Side-chain replacements in a minibinder against Immunity protein 21

The binder covers a surface of Immunity protein 21, from Streptosporangiaceae, made up of tyrosine-rich loops, a neighbouring helix and an acidic loop. It is a 63-residue minibinder that meets this surface with two helices. All structures and binding effects described here are inferred by computation, and none has been measured.

Target sequence: MAKLIARVAGPFLVMYGSFTVMDLDGLSFSSAALAPEELYELVRQGDPWFAATENMAIVCSRQGYHHIADVALELWDGEPPADPEGQAGTAAEPMRSSSGRVRAGNSMGNGGPVLDLGEPAALWSVRAQRIKKASQAVVYFSSDEAYDDEDDDDGGYPEGLEEFRIQFWPAARPLGY

Starting binder sequence: SKKKRLKDVKKMLLKDVKKARRMLREQYKNSGLPESKAQEAYQGRKHILKLAFSSFVKRIKKQ

Structure prediction before any mutation:
Amino acid sequence: MAKLIARVAGPFLVMYGSFTVMDLDGLSFSSAALAPEELYELVRQGDPWFAATENMAIVCSRQGYHHIADVALELWDGEPPADPEGQAGTAAEPMRSSSGRVRAGNSMGNGGPVLDLGEPAALWSVRAQRIKKASQAVVYFSSDEAYDDEDDDDGGYPEGLEEFRIQFWPAARPLGY
Amino acid sequence: SKKKRLKDVKKMLLKDVKKARRMLREQYKNSGLPESKAQEAYQGRKHILKLAFSSFVKRIKKQ
Repeated sequence: MAKLIARVAGPFLVMYGSFTVMDLDGLSFSSAALAPEELYELVRQGDPWFAATENMAIVCSRQGYHHIADVALELWDGEPPADPEGQAGTAAEPMRSSSGRVRAGNSMGNGGPVLDLGEPAALWSVRAQRIKKASQAVVYFSSDEAYDDEDDDDGGYPEGLEEFRIQFWPAARPLGY
Repeated sequence: SKKKRLKDVKKMLLKDVKKARRMLREQYKNSGLPESKAQEAYQGRKHILKLAFSSFVKRIKKQ
């Protein structure tokens, strides 16, 4: 039975209907993996809603626009059990992590707490789960006419709509070919 | 209607992305980085913002 090794979690601002899980080295440490443009294109239709490449994964929200979700990043010693409370997760994707340290990120450059995977330059299996917790109307319809004042962003994001669990474990790698 | 709802959402998104870009510019201007490095970082983040925005717009058109 696989065991949870480490977990970081907290509220995180999802922007434009997605967030990333990025290695701290960022995208300047590029290989022959997908460019960011290609990764965003893979999730353009919302199915798949998760894709990963070297140092970066994209996770799409079901709830759409800007909201604060509960986001957990987890390290496991093997493939984790299915979440008994959650919806079916994604298939596992390979993701190389050059520094072995990852965090959630958004398009404003905000970062969540760092998960230490414990090994640099390793290949990981990564799976995402997203759990709908509530529904809310799009904020735009409630505020457009009053939006002459530019000061209101910090307090306006809905919370409690969605939970994400992003799970890392060592990739199954055949020895010797 | 769906067409009117999409038009209203698009208008909101254009206002929001303009505000986000302004906030990004201020963030890097005040970062303490040398000006050339601040400009480079701003341009890189602005590119990612554009990708996230464009991908989202395409997704809501599909709905």

Each trial makes one or more replacements in the parent, the best design so far, and is judged against it.

1. Problem: What does R45->Y do in the binder's second helix? Solution: Predicted affinity falls. Arginine hydrogen-bonds to the backbone of target N106 and rests on target G109. Tyrosine keeps only the G109 contact, and the binder shifts, plausibly because a rigid ring cannot reach the backbone as arginine does. The parent stays.

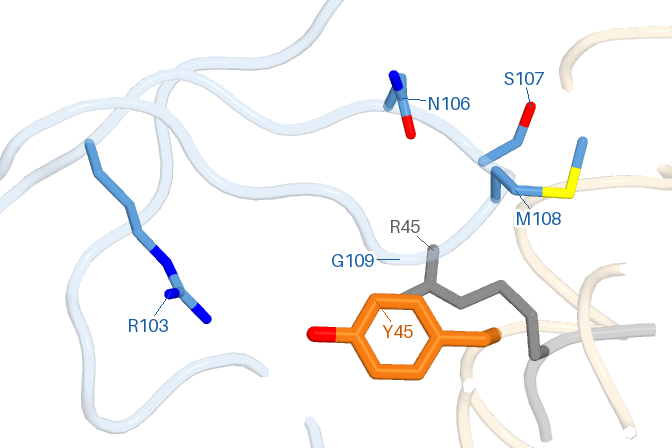
R45->Y beside target N106 and G109, with the old side chain in gray, the new one in orange and target residues in blue. The close-ups each come from a single predicted structure, whose polar contacts are dashed; the description keeps to bonds found in a majority of the models.

2. Problem: How does L51->H, in the same helix, fare? Solution: The variant is expected to be a weaker binder. Leucine lies against P36, E37 and Y40 of the target helix, whereas histidine meets only E37 and Y40. Its small polar ring may cover this patch less well than a greasier side chain, and leucine is retained.

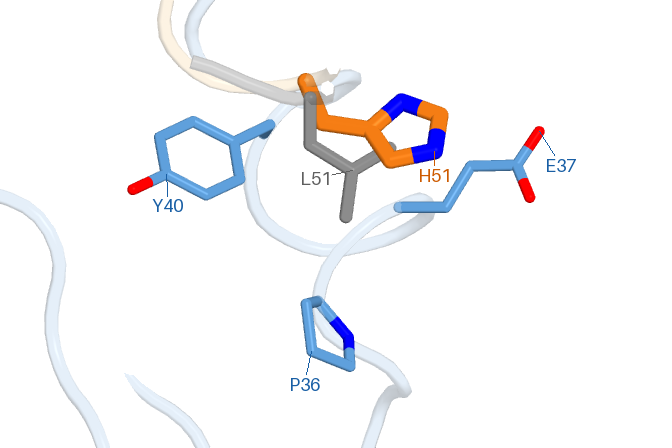
L51->H with target P36, E37 and Y40.

3. Problem: What follows from S55->F in the second helix? Solution: The replacement is predicted to be deleterious and is dropped. Serine touches target Y40, and phenylalanine also reaches target V43, R44 and C60. However, the binder moves, and its D16 loses a hydrogen bond to target Y16. Added bulk seems to buy local contact at the expense of fit elsewhere.

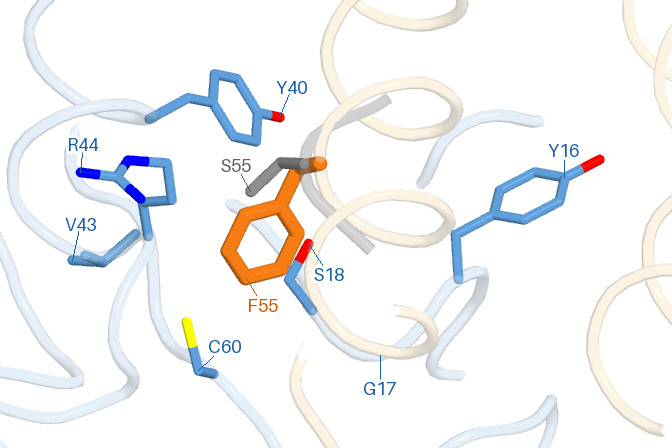
S55->F among target Y40, V43, R44 and C60.

4. Problem: What happens when R45->A and L51->Y are combined? Solution: Predicted affinity falls sharply, so neither is kept. In the parent, binder R45 bonds to the backbone of target N106, and binder L51 sits on the target helix. The variant cannot be placed reliably on the target, leaving its contacts unknown, and this trial cannot divide the blame.

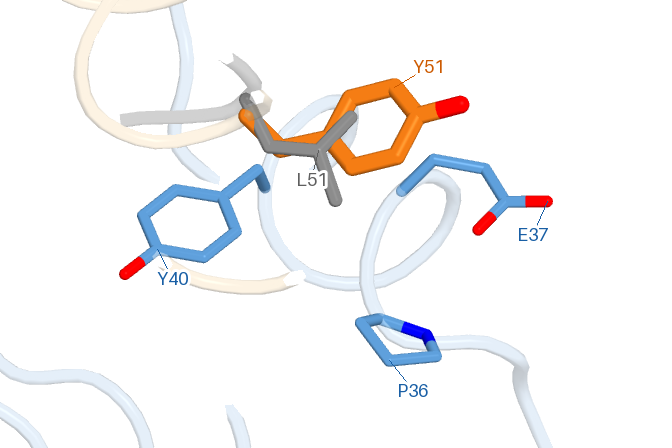
L51->Y near target P36, E37 and Y40.

5. Problem: What is the effect of D16->A in the first helix? Solution: It is predicted to be severely damaging. The binder's aspartate hydrogen-bonds to target Y16, Y65 and H66, which alanine's methyl group cannot do, and no dependable binding arrangement emerges without it. This polar network probably helps position the binder. Aspartate stays.

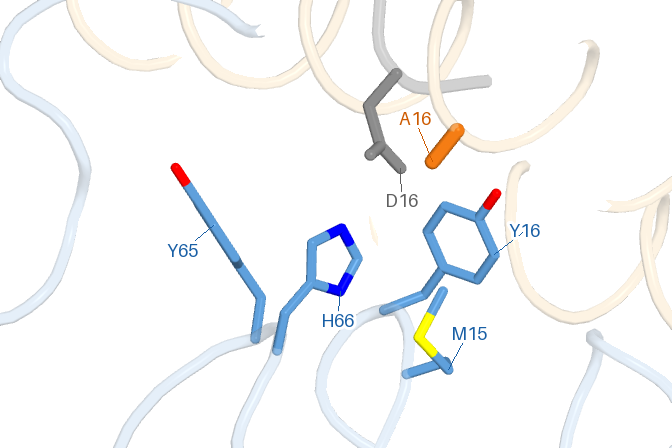
D16->A with target M15, Y16, Y65 and H66.

6. Problem: How does K15->R, in the first helix, compare with the parent? Solution: The variant is expected to be a much stronger binder and becomes the parent. Lysine only grazes target Y147, while arginine lies against target F141 and forms salt bridges with target D152 and D154. The charge is unchanged, so arginine's flat, broad end may be what suits this aromatic and acidic loop. The binder also shifts, bringing its V9 and the backbone of its M12 to target Y16.

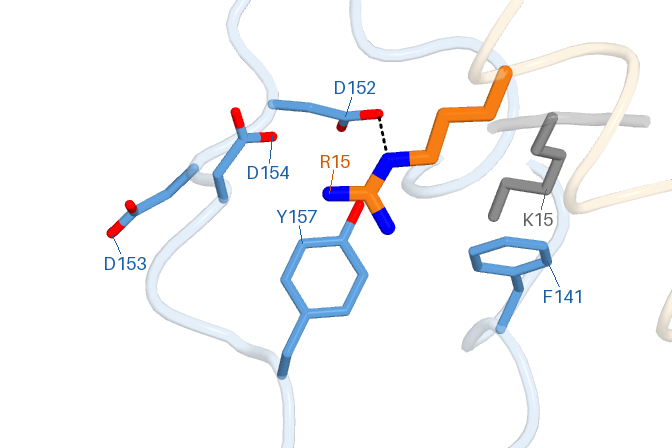
K15->R near target F141, D152 and D154, with the old binder laid onto the new pose.

7. Problem: What comes of pairing K11->W with R59->Q? Solution: The pair is predicted to be strongly deleterious and is set aside. Binder position 11 leaves target F141 for target Y147, D148 and D149. At binder position 59, a hydrogen bond to the backbone of target G17 gives way to one with the backbone of target R44. Binder R15 also loses target F141. Either replacement could be responsible.

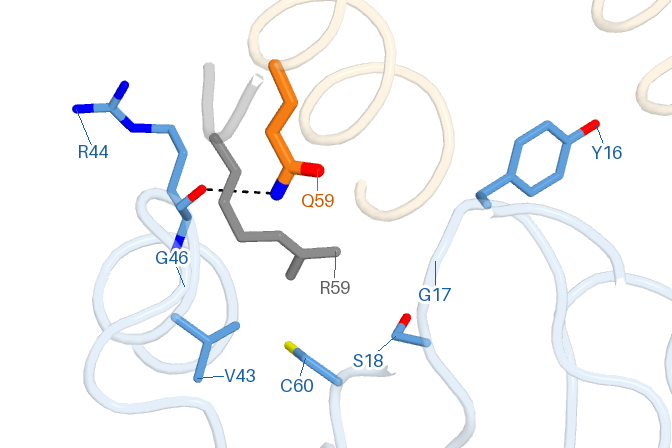
R59->Q with target G17, R44 and their neighbours.

8. Problem: What does F53->Y do in the second helix? Solution: Predicted affinity rises, and the tyrosine is carried forward. Both rings rest against target Y16, and elsewhere binder D8 gains contact with target F141. The added hydroxyl shows no hydrogen bond to the target, so the contacts do not clearly explain the gain.

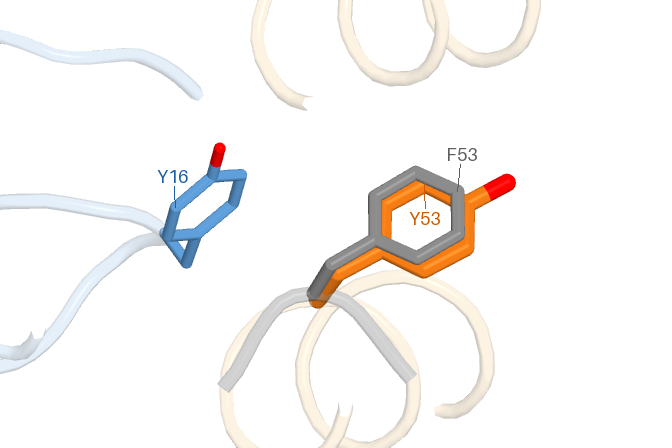
F53->Y beside target Y16.

9. Problem: How does the binder respond to R15->W? Solution: The replacement is predicted to be damaging. In the current parent, arginine contacts target F141 and Y147, but tryptophan keeps only Y147. Binder K11 and M12 also lose target F141 and Y140, respectively. A bulky, uncharged ring appears to fit this loop less well, and arginine remains.

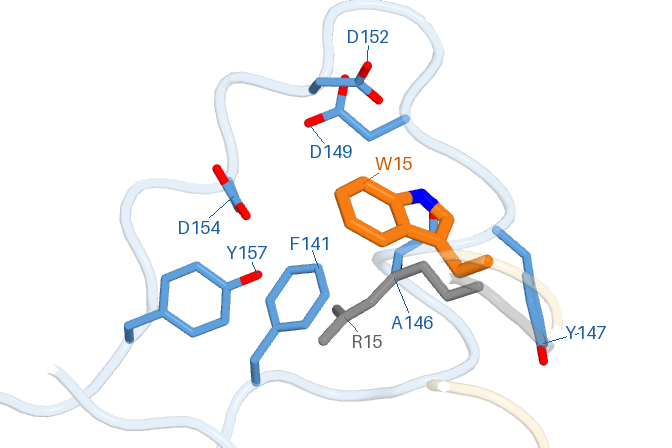
R15->W with target F141, Y147 and nearby aspartates.

10. Problem: What is the result of R15->K together with R45->L? Solution: This variant is expected to be a weaker binder, so the parent stands. Lysine merely brushes target F141 and Y147, where arginine sits closely. Leucine preserves contact with target M108 but gives up the hydrogen bond to the backbone of target S107. Trials 1 and 6 suggest that both replacements could contribute.

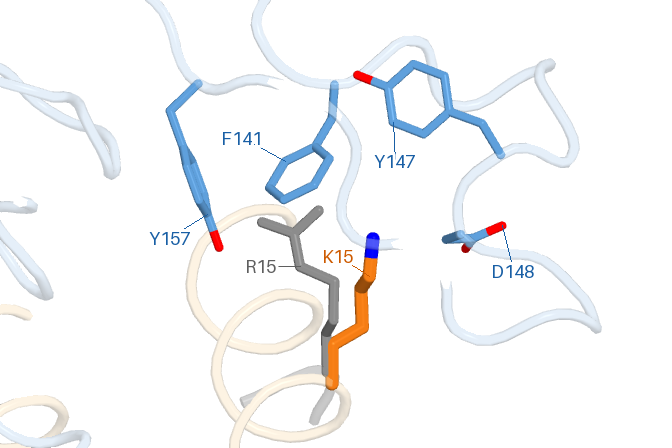
R15->K near target F141 and Y147.

11. Problem: What does L49->M change in the second helix? Solution: It is predicted to be neutral and is not adopted. Leucine touches target S107, and flexible methionine extends to target Y16 and M108 as well. Meanwhile binder I48 loses target S107, which may offset the wider reach.

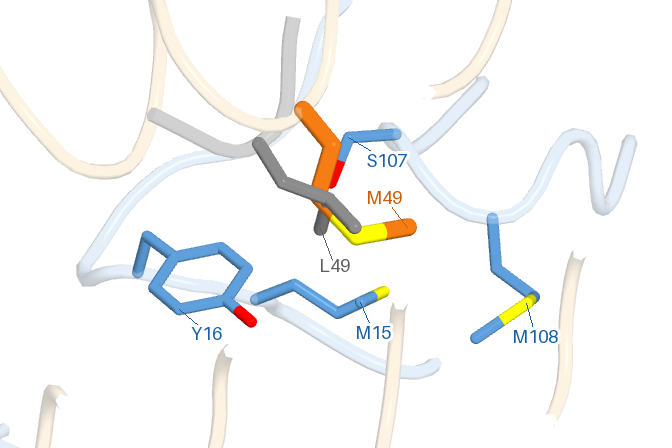
L49->M among target Y16, S107 and M108.

12. Problem: How does L51->Y fare alone? Solution: It is predicted to be tolerated, without gain, so leucine stays. Like histidine in trial 2, tyrosine keeps target E37 and Y40 and loses P36, so that loss alone is unlikely to explain histidine's result. Tyrosine's larger ring may compensate. Suspicion in trial 4 now leans toward R45->A, although the parent differs.

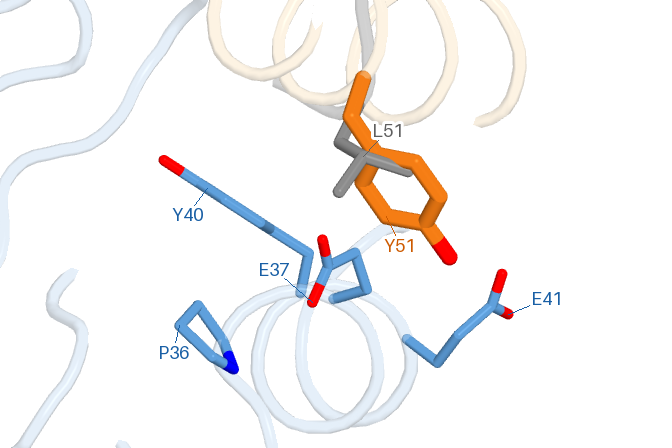
L51->Y with target P36, E37, Y40 and E41.

13. Problem: What follows from K58->H, late in the second helix? Solution: Predicted affinity is about level, and the parent is unchanged. Lysine's salt bridge with target E41 is exchanged for a hydrogen bond and packing between histidine and target R44. These interactions may be of similar worth, or both may matter little.

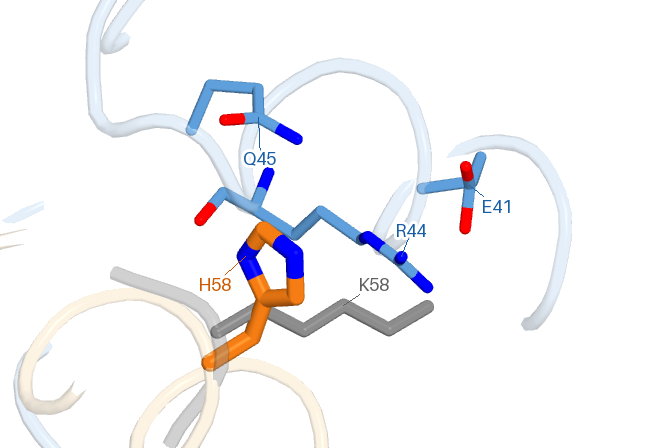
K58->H beside target E41, R44 and Q45.

14. Problem: What is the effect of L49->Y? Solution: The variant is expected to be a far weaker binder and is discarded. Leucine lies against target S107, but with tyrosine there is no trustworthy model of the complex. Since methionine is accommodated, the site may accept a flexible nonpolar chain yet lack room for a rigid ring.

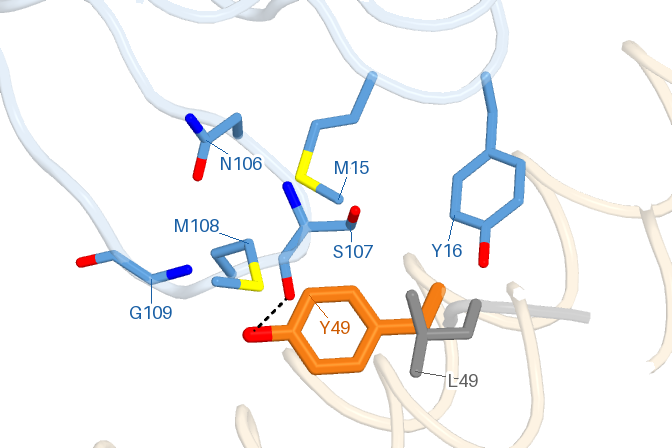
L49->Y near target Y16, S107 and M108.

15. Problem: What happens when F56->L accompanies K58->G? Solution: The pair is predicted to be beneficial and gives the new parent. Phenylalanine contacts target Y16, G17 and G64, whereas leucine settles against target Y16 and Y65. Glycine gives up the salt bridge to target E41 and scarcely reaches target R44. Farther away, binder K4 gains a salt bridge with target D144, and binder K11 bonds to the backbone of target S143 and E145. Leucine may suit the tyrosines better, but neither replacement is tested alone.

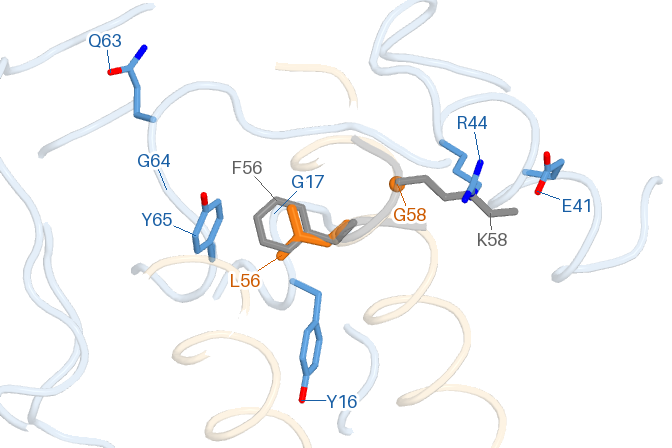
F56->L and K58->G with target Y16, E41, R44 and Y65.

16. Problem: How does K62->L, near the binder's end, compare? Solution: It is predicted to be neutral, and lysine is kept. Both side chains lie against target Q45, though only lysine hydrogen-bonds to it. That bond seems to add little, perhaps because water competes for it at the edge of the interface.

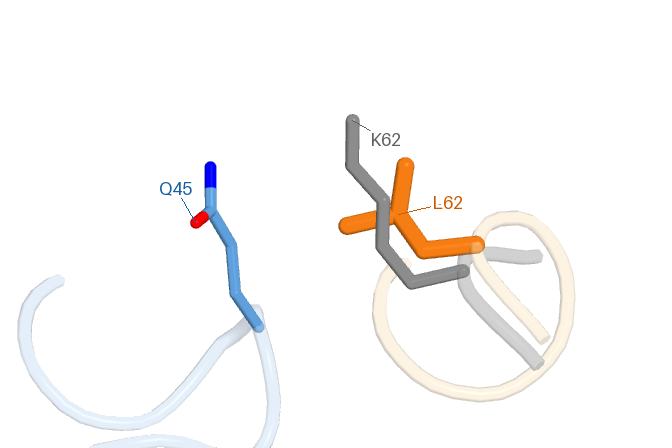
K62->L beside target Q45.

17. Problem: What do K4->H and V9->M do together in the first helix? Solution: Predicted affinity hardly moves, so the parent stays. Histidine loses lysine's links to target D144 and the backbone of target F141. Methionine touches target Y65 and Y140, where valine touches Y16 and Y65. Binder K11 also loses its bonds to the target backbone. Either these polar contacts are dispensable or methionine makes up for them.

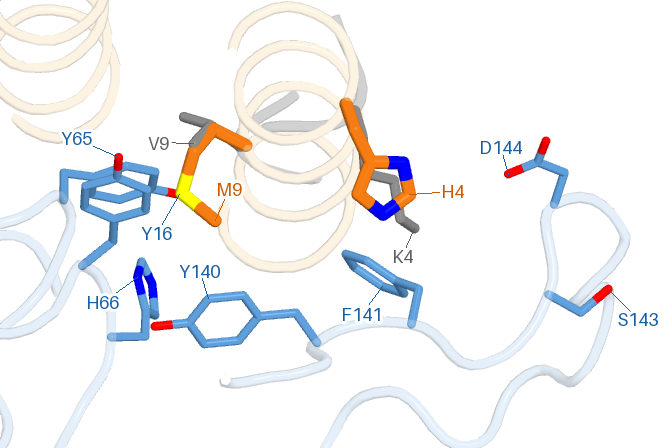
K4->H and V9->M with target Y16, Y65, Y140, F141 and D144.

The best design overall comes from trial 15 and carries K15->R, F53->Y, F56->L and K58->G. It is expected to be a much stronger binder than the start, and its interface is modelled with confidence.

Final binder sequence: SKKKRLKDVKKMLLRDVKKARRMLREQYKNSGLPESKAQEAYQGRKHILKLAYSSLVGRIKKQ

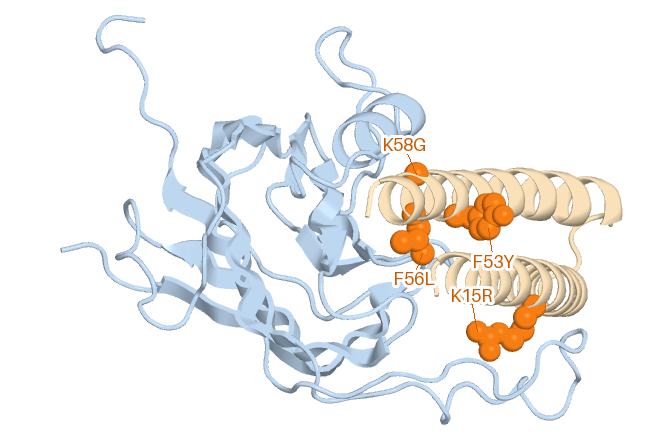
The whole final complex, with the target in pale blue, the binder in pale orange and side chains that differ from the start as orange spheres.

On the binder's first helix, the predictions favor aspartate at position 16, hydrogen-bonded to target Y16 and H66, with binder M12 nestled among the nearby aromatic residues. They also favor arginine over lysine or tryptophan at binder position 15. Its contacts vary between models and are not evident in the final one, so the preference is clearer than its cause.

On the second helix, the predictions favor arginine at 45 to reach the target backbone, leucine or methionine at 49, leucine or tyrosine at 51, a small serine at 55, and tyrosine at 53 against target Y16. Leucine at 56 with glycine at 58 is favored as a pair. Binder R59 bonds to the backbone of target Y16 and G17 and seems worth keeping, though it is never changed alone. Binder positions 4, 9, 58 and 62 appear more forgiving.

The predictions argue against removing the binder's D16 carboxylate, and against tyrosine at 45 or 49, histidine at 51 and phenylalanine at 55. On this surface, a side chain that touches more of the target does not necessarily raise predicted affinity, especially if it moves the binder and disturbs existing hydrogen bonds.